A phenylalanine on a strand at the edge of the target marked one end of this binding site, which also took in the neighboring helices. The target was a HigA2-like helix-turn-helix domain-containing protein from Aquitalea, possibly just one domain of it. A structure prediction model supplied every structure, and each outcome came from comparing its interface scores, so nothing here was measured.

Target sequence: MHHSPDPCIPSLSEDIKKSLIAELKQFVSTENEAINLGITAQQRLAILQQQTSYFTIDKLVDMVLRAGKRIHCTFEPSSR

Starting minibinder, 89 residues: MKAEEYEVIILKMPKEDWIKYVRHAIRAAKNGDIEEMKQSATLLISVFYPPDNPLSIEEVRKAQRKFLKDKGAFLEFLDEVLKIIEEAQ

Predicted structure:
Amino acid sequence: MHHSPDPCIPSLSEDIKKSLIAELKQFVSTENEAINLGITAQQRLAILQQQTSYFTIDKLVDMVLRAGKRIHCTFEPSSR
Amino acid sequence: MKAEEYEVIILKMPKEDWIKYVRHAIRAAKNGDIEEMKQSATLLISVFYPPDNPLSIEEVRKAQRKFLKDKGAFLEFLDEVLKIIEEAQ
């Protein structure tokens, strides 16, 4: 048989978080960069270690926007 | 040097997956799932909110608060997002 209810949404949320964290890594390579964005040392380490479970989408978007970035999307051809 | 450049980050997902995410937000709004409405609104407003294409977290939070208090407005926004996604080939 097939997937249980809502198996796709947690995976989509993780993919979104992975993408946001990958972008944030570029902004927190030093402690000074993280401090300027209001990102704690613990958050910085979680970002550098790509710990998606440490964050929610809401918090990651907050960090990206505070860094002065805009968020756009592209639409890949779907295989599924 | 002082360049006021706005770097854009790109969220890459299949069109189908974007549609699934938006439809999930519609279901959350209809079911009164406040936490999921908040999470999805934050993301979708930041990516799709016209006409001012908000850049600041303050604008996103303002729109988010409006949508959490006015489910009808949130559903209208989500329908517009679906149109944008469906027309994007």
């Amino acid at each position: 048989m097939h997937h249980s209810p809502d198996p796709c949404i947690p995976s989509l949320s993780e993919d979104i978080k992975k993408s946001l964290i990958a972008e944030l890594k570029q902004f927190v390579s030093t402690e000074n960069e993280a401090i300027n964005l209001g990102i704690t040392a613990q958050q910085r380490l979680a970002i550098l270690q790509q710990q998606t479970s440490y964050f929610t989408i809401d918090k990651l978007v907050d960090m990206v926007l505070r860094a002065g970035k805009r968020i756009h999307c592209t639409f890949e051809p779907s295989s599924r | 040097m002082k360049a006021e450049e706005y770097e854009v980050i790109i969220l890459k997902m299949p069109k189908e997956d974007w549609i699934k995410y938006v439809r999930h937000a519609i279901r959350a709004a209809k079911n009164g799932d406040i936490e999921e409405m908040k999470q999805s609104a934050t993301l979708l407003i930041s990516v799709f909110y016209p006409p001012d294409n908000p850049l600041s977290i303050e604008e996103v939070r303002k729109a988010q608060r409006k949508f959490l208090k006015d489910k009808g407005a949130f559903l209208e926004f989500l329908d517009e997002v679906l149109k944008i996604i469906e027309e994007a080939q």

The binder's strand paired with the target's from Arg70 to Glu76, while its helices covered the target's Phe75, Ile16, Val61 and Leu65. Each candidate made replacements in the binder that was best so far, called the template.

The first candidate changed methionine 13 to arginine and serine 46 to tyrosine. Met13 had rested on the target's Ile16, while Ser46 grazed its Val61, Leu65 and Ile71. The predicted loss was large, and the template stayed. Arg13 formed a salt bridge with the target's Asp15 and Tyr46 filled out against the residues serine had grazed, but binder residues 9 and 11 lost hydrophobic contacts. The added bulk may have pried the strands apart.

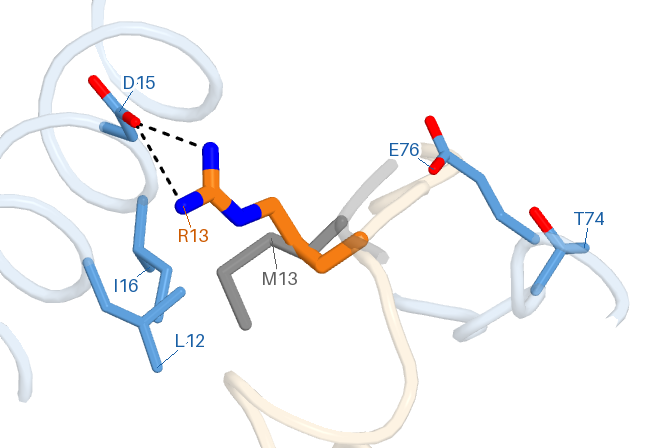
Methionine 13 to arginine near the target's Leu12, Asp15 and Ile16, with the old side chain gray, the new one orange and target residues blue. Dashes in these pictures mark polar contacts in a single prediction; some don't hold up in repeat predictions, and the text doesn't count them.

Methionine 13 to alanine came with serine 56 to tyrosine. The methionine had lain on the target's Ile16, and the serine had no lasting contact. This candidate was predicted to bind more tightly and became the template. Ala13 made backbone hydrogen bonds to the target's Thr74 and Glu76, the binder's Leu11 reached Ile16, and Tyr56 covered the target's Leu65 and Arg70. A closer strand fit, the new aromatic contact or both could have been responsible.

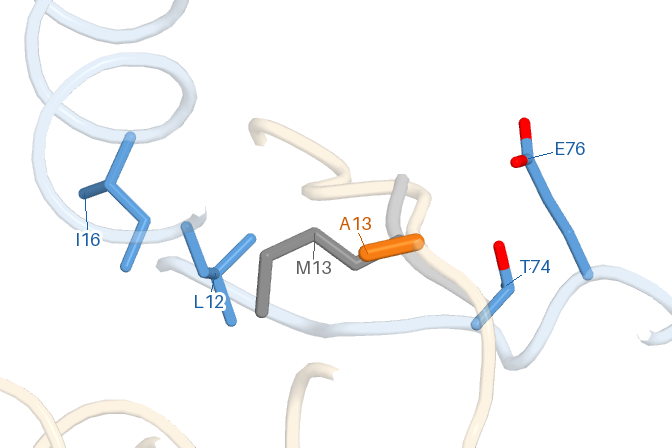
Methionine 13 to alanine beside the target's Ile16, Thr74 and Glu76.

Lysine 38 to alanine was paired with glutamine 39 to leucine. Lys38 had brushed the target's Asp58, and Gln39 had touched its Thr56 and hydrogen-bonded to its Ile57 backbone. Computed binding went down, so neither was kept. Ala38 touched nothing steadily, and Leu39 sat against Asp58 without the hydrogen bond. This acidic spot probably suited polar side chains better.

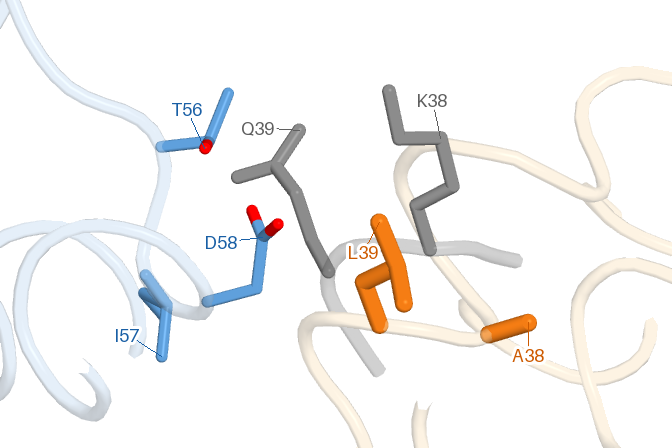
Glutamine 39 to leucine and lysine 38 to alanine by the target's Thr56, Ile57 and Asp58.

Next came lysine 12 to asparagine and arginine 27 to lysine. Lys12 had leaned on the target's Glu76, and Arg27 had just reached its Cys8. The score was essentially unchanged, as was the template. Asn12 hydrogen-bonded to the target's Thr74 and Glu76, while Lys27 and the binder's His24 gave up links to Cys8, perhaps an even trade.

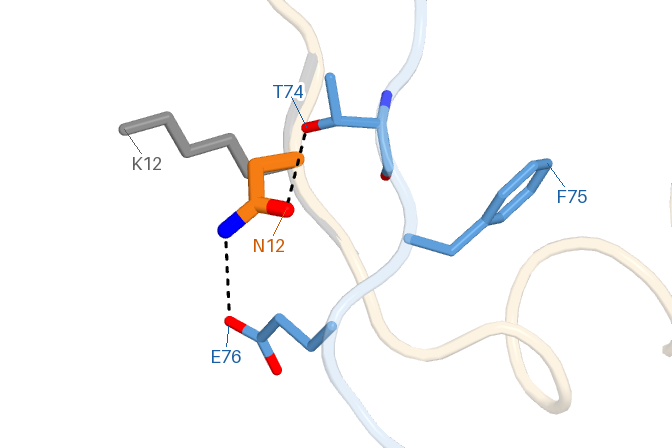
Lysine 12 to asparagine alongside the target's Thr74, Phe75 and Glu76.

Another candidate changed glutamate 16 to arginine, where the binder skimmed the target's Ser78, and isoleucine 57 to alanine, where it met the target's Asp62, Leu65 and Arg66. Predicted binding held level, and the template remained. Arg16 was equally peripheral and Ala57 retained only Leu65, suggesting that the isoleucine's other contacts mattered little.

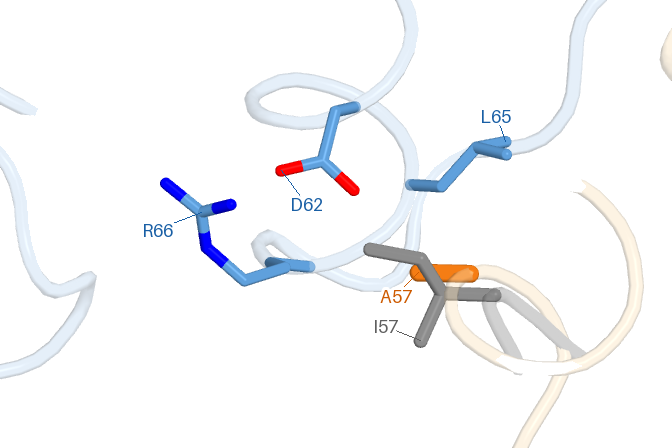
Isoleucine 57 to alanine facing the target's Asp62, Leu65 and Arg66.

Isoleucine 9 to asparagine accompanied histidine 24 to leucine. Ile9 had nestled among the target's Glu23, Val64 and Lys69, and His24 had met its Cys8 and Pro10. The candidate was inferior by the score and was dropped. Asn9 lost Val64, Lys69 and a backbone bond to the target's Arg70, while Leu24 lost contact altogether. Frayed strand pairing or the released target loop could explain the decline.

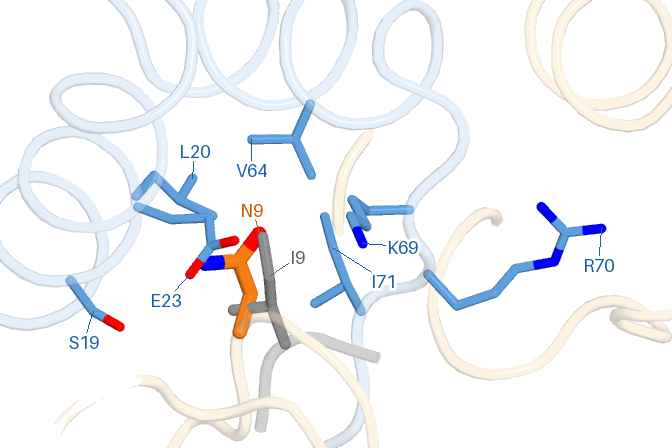
Isoleucine 9 to asparagine among the target's Glu23, Val64, Lys69 and Arg70.

Isoleucine 9 to valine was tried with tyrosine 56 to aspartate, altering one contact with the target's Glu23, Val64 and Lys69 and another with its Leu65 and Arg70. There was no clear predicted gain or loss, and the template stood. Val9, a good strand former, preserved the backbone pairing. Asp56 left the interface, but the binder's Pro54 and Leu55 moved onto Arg70 and Leu65, possibly compensating.

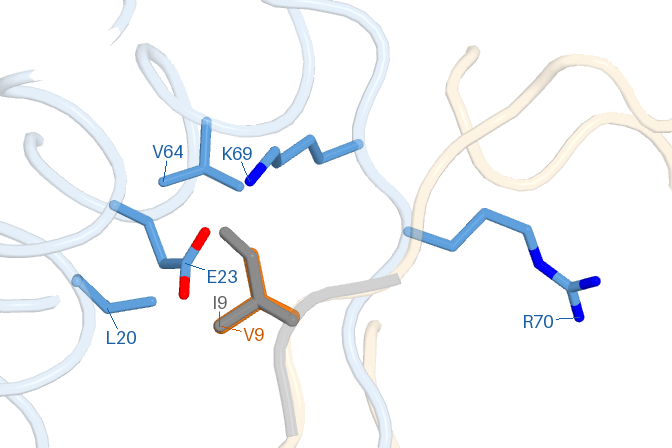
Isoleucine 9 to valine near the target's Glu23, Val64 and Lys69.

Glutamine 39 to glutamate and asparagine 53 to phenylalanine followed. Gln39 had bonded to the target's Ile57 backbone, and the backbone of Asn53 to its Arg70. Computed binding scarcely moved, so both were set aside. Glu39 accepted hydrogen bonds from the target's Thr56, Ile57 and Asp58, whereas Phe53 hardly reached Arg70. A helix start offers free backbone NH groups, which may explain how an acid was tolerated there.

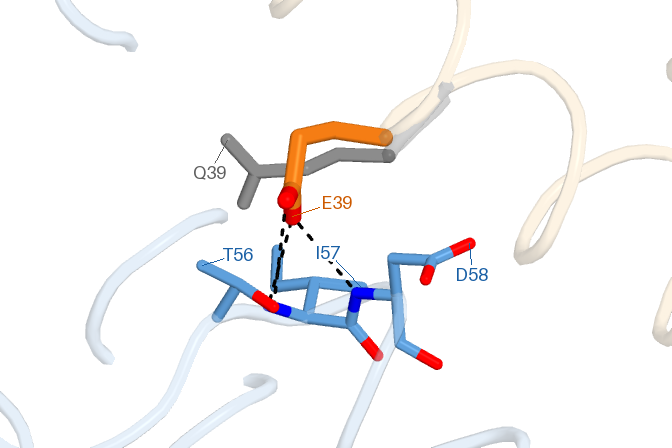
Glutamine 39 to glutamate at the target's Thr56, Ile57 and Asp58.

Lysine 12 to serine was combined with threonine 42 to alanine. Lys12 had touched the target's Glu76, and Thr42 its Asp58 and Val61. The candidate scored about even with the template and did not replace it. Ser12 hydrogen-bonded to the target's Thr74 and Glu76, and Ala42 kept both of threonine's partners, so a methyl group seemed sufficient there.

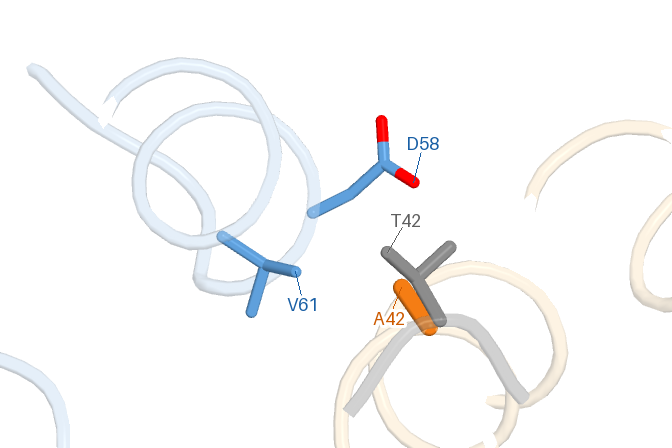
Threonine 42 to alanine against the target's Asp58 and Val61.

Lysine 12 to serine returned, this time with isoleucine 85 to tyrosine. The old residues had contacted the target's Glu76 and Phe75, respectively. Computed binding went up, and both entered the template. Ser12 bonded to the target's Thr74, Tyr85 met Phe75 with an aromatic ring, and the binder's Trp18 added contacts with the target's Ile16 and Thr74. Since the earlier Ser12 candidate had been neutral, tyrosine was the likelier contributor, though it was never tested alone.

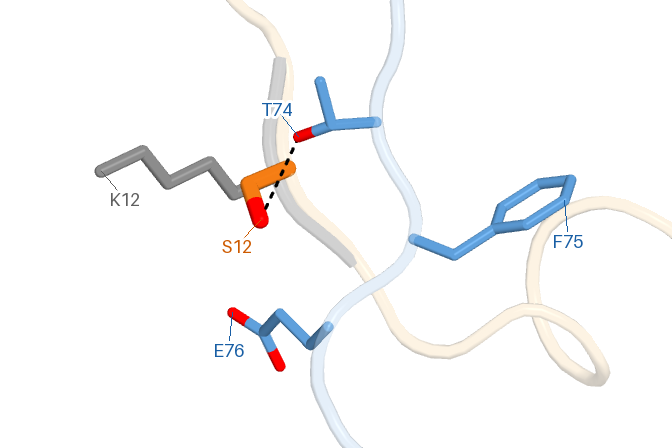
Lysine 12 to serine beside the target's Thr74, Phe75 and Glu76.

Glutamate 7 to methionine went in with isoleucine 9 to leucine. Glu7 had formed a salt bridge with the target's Lys69, and Ile9 had touched its Glu23 and Val64. This candidate was far inferior by the score and was discarded. The model could not place it reliably, so its contacts were unknown. Losing the charge pair or isoleucine's strand-favoring shape might have unsettled the pairing.

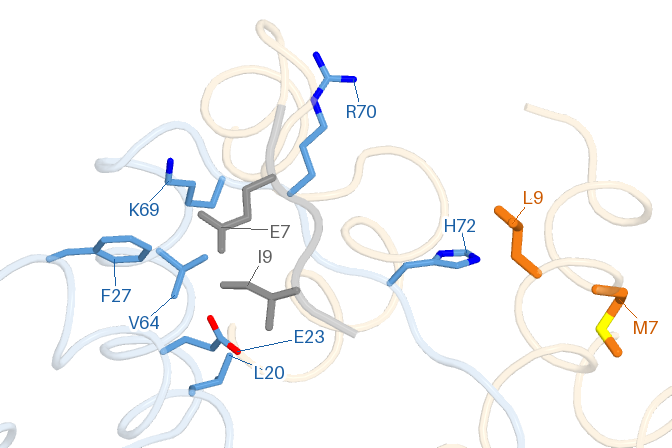
Isoleucine 9 to leucine and glutamate 7 to methionine, overlaid on the template's pose near the target's Glu23, Val64 and Lys69.

Isoleucine 9 to valine was then joined by serine 46 to alanine. Ile9 had lain against the target's Glu23 and Val64, and Ser46 against its Ile71. Predicted binding was much the same, leaving the template in place. Val9 lost Val64 but maintained the strand pairing, and Ala46 still met Ile71. Neither the Val64 contact nor the serine hydroxyl appeared essential.

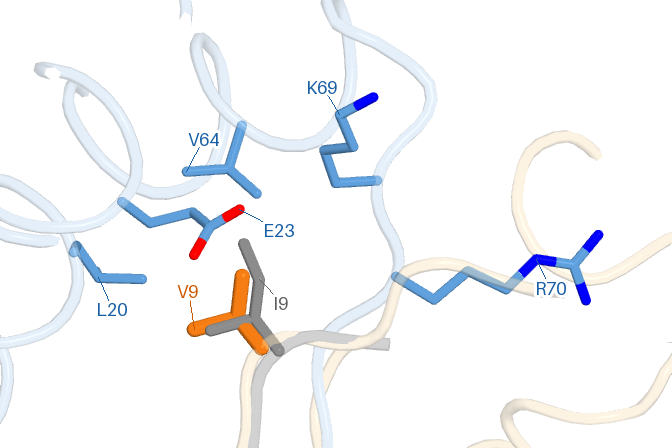
Isoleucine 9 to valine by the target's Glu23, Val64 and Arg70.

One candidate changed tryptophan 18 to glutamine and arginine 61 to lysine. Trp18 had spanned the target's Ile16, Cys73 and Phe75, and Arg61 had paired with its Asp62. It was predicted to bind much more weakly and was not kept. Lys61 preserved the salt bridge, while Gln18 lost Ile16 and put a small polar group in a hydrophobic hollow. The missing indole ring was the probable cause.

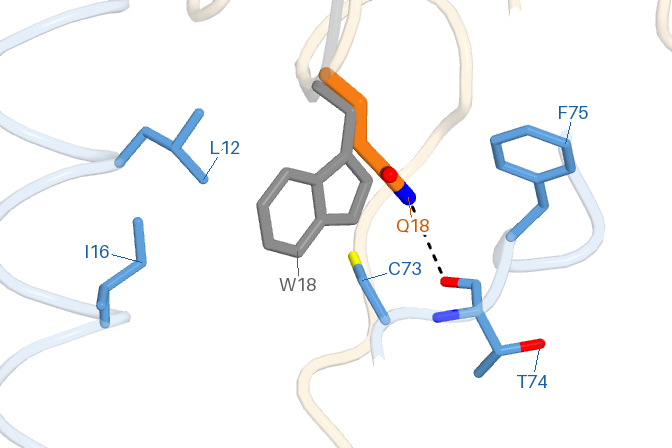
Tryptophan 18 to glutamine among the target's Ile16, Cys73 and Phe75.

Isoleucine 9 to histidine arrived with glutamine 64 to valine. Ile9 had contacted the target's Glu23 and Val64, while Gln64 only grazed its Val61 and Leu65. The result was a predicted gain, and both were carried forward. His9 retained the strand pairing and hydrogen-bonded to the target's Ser19 and Glu23, plausibly satisfying polar groups that isoleucine could not. The binder's new valine had no stable contact, though an indirect contribution remained possible.

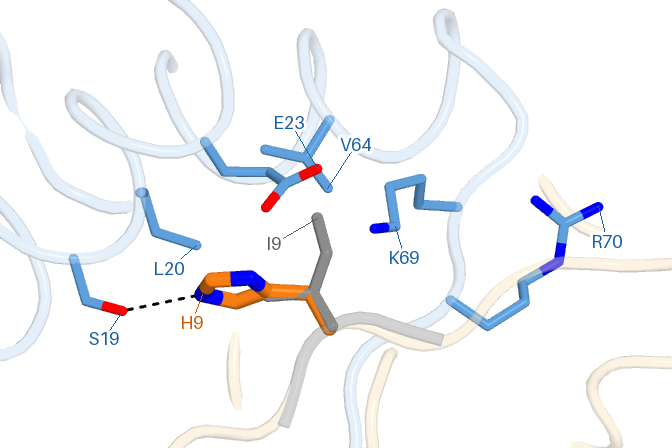
Isoleucine 9 to histidine near the target's Ser19, Glu23 and Val64.

Histidine 9 to valine was coupled with tyrosine 56 to aspartate. His9 had bonded to the target's Ser19 and Glu23, and Tyr56 had covered its Leu65 and Arg70. Computed binding fell, and the template was retained. Val9 exchanged those hydrogen bonds for contact with the target's Val64 and Lys69, and Asp56 again disengaged. The same two residues had been neutral against an Ile9 template, which pointed to the lost histidine.

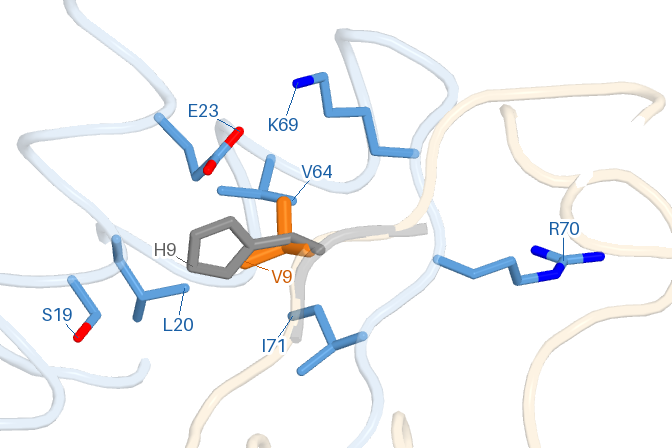
Histidine 9 to valine beside the target's Ser19, Glu23, Val64 and Lys69.

Glutamine 39 to asparagine was made alongside arginine 61 to asparagine. Gln39 had bonded to the target's Ile57 backbone, and Arg61 had paired with its Asp62 while lying near its Arg66. The score showed no real difference, so neither was adopted. Asn39 bonded to the backbone of the target's Ile57 and Asp58, and Asn61 fell out of contact. Relief from like-charge repulsion may have offset the lost salt bridge.

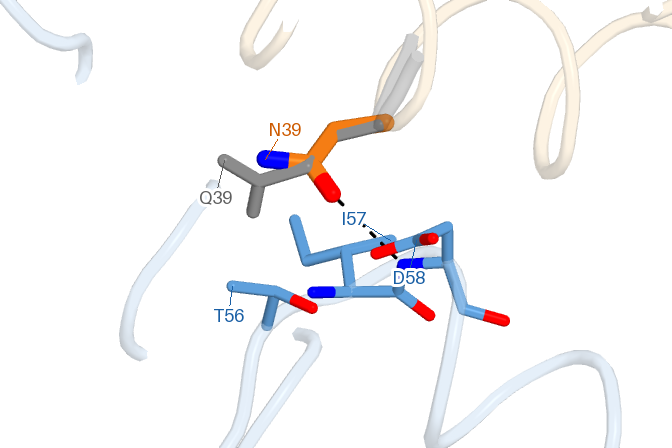
Glutamine 39 to asparagine at the target's Thr56, Ile57 and Asp58.

Alanine 13 to histidine came with threonine 42 to histidine. Ala13 had made only backbone bonds, to the target's Thr74 and Glu76, and Thr42 had touched its Asp58 and Val61. A predicted loss left the template as it was. His42 kept the same partners and His13 reached the target's Leu12 and Asp15, but the binder's Trp18 and Tyr21 lost the target's Leu12 and Ile16, respectively. Crowding may have displaced them.

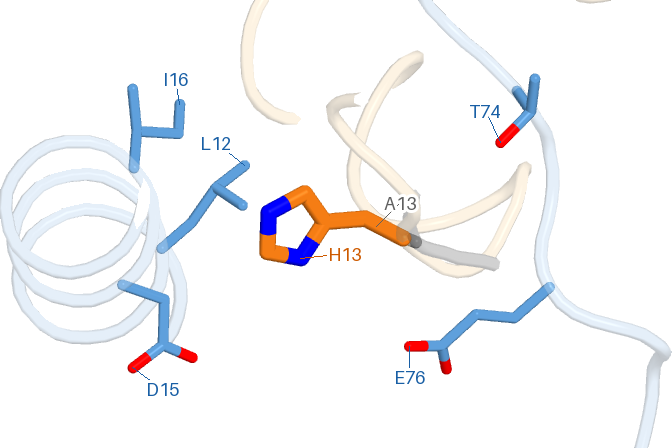
Alanine 13 to histidine near the target's Leu12, Asp15 and Ile16.

Tyrosine 6 to leucine was tested with aspartate 17 to phenylalanine. Tyr6 had rested on the target's Arg70, and Asp17 had skimmed its Leu12. The candidate was predicted to bind more weakly and was rejected. Leu6 scarcely reached Arg70, and although Phe17 met the target's Leu12, Asp15 and Ile16, the binder's Leu11 and Trp18 lost contacts on that helix. The new ring may have competed with existing packing, or the tyrosine may have been missed.

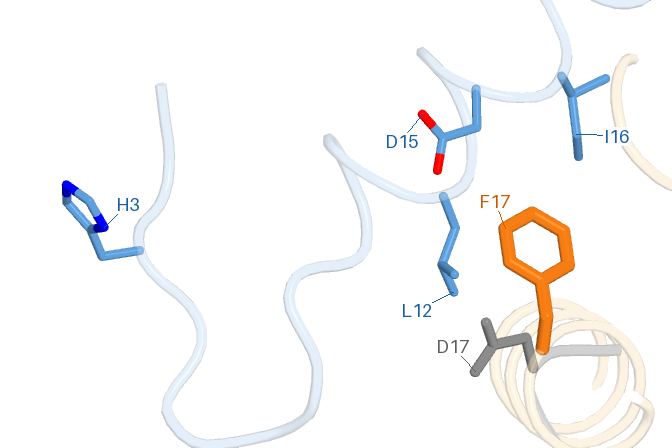
Aspartate 17 to phenylalanine against the target's Leu12, Asp15 and Ile16.

The best design overall carried His9, Ser12, Ala13, Tyr56, Val64 and Tyr85. It was far superior to the start by the score, with a confidently predicted interface.

Final sequence: MKAEEYEVHILSAPKEDWIKYVRHAIRAAKNGDIEEMKQSATLLISVFYPPDNPLYIEEVRKAVRKFLKDKGAFLEFLDEVLKIYEEAQ

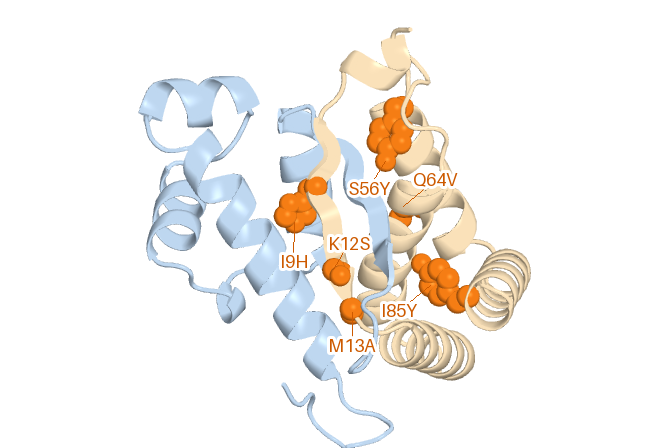
The final complex, with the target pale blue, the binder pale orange and side chains that differ from the start as orange spheres.

Because replacements came in pairs, preferences at single positions remained inferences. The predictions favored a binder strand at positions 7 to 13 paired with the target's Arg70 to Glu76, with glutamate at 7 beside the target's Lys69 and histidine at 9 reaching its Ser19 and Glu23. They favored aromatic cover for the target's Phe75 from binder positions 18 and 85, with tryptophan at 18 also spanning its Ile16 and Cys73. Binder position 39 suited a hydrogen-bond acceptor facing the target's Ile57 backbone, and 13, 42 and 46 suited small side chains. Tyrosine at 56 covered the target's Leu65 and Arg70, but seemed replaceable. The choices to avoid, judging by the predicted losses, were extra bulk at binder positions 13, 17, 42 and 46, asparagine or leucine at 9, a hydrophobic residue at 39, and giving up Glu7 or Trp18.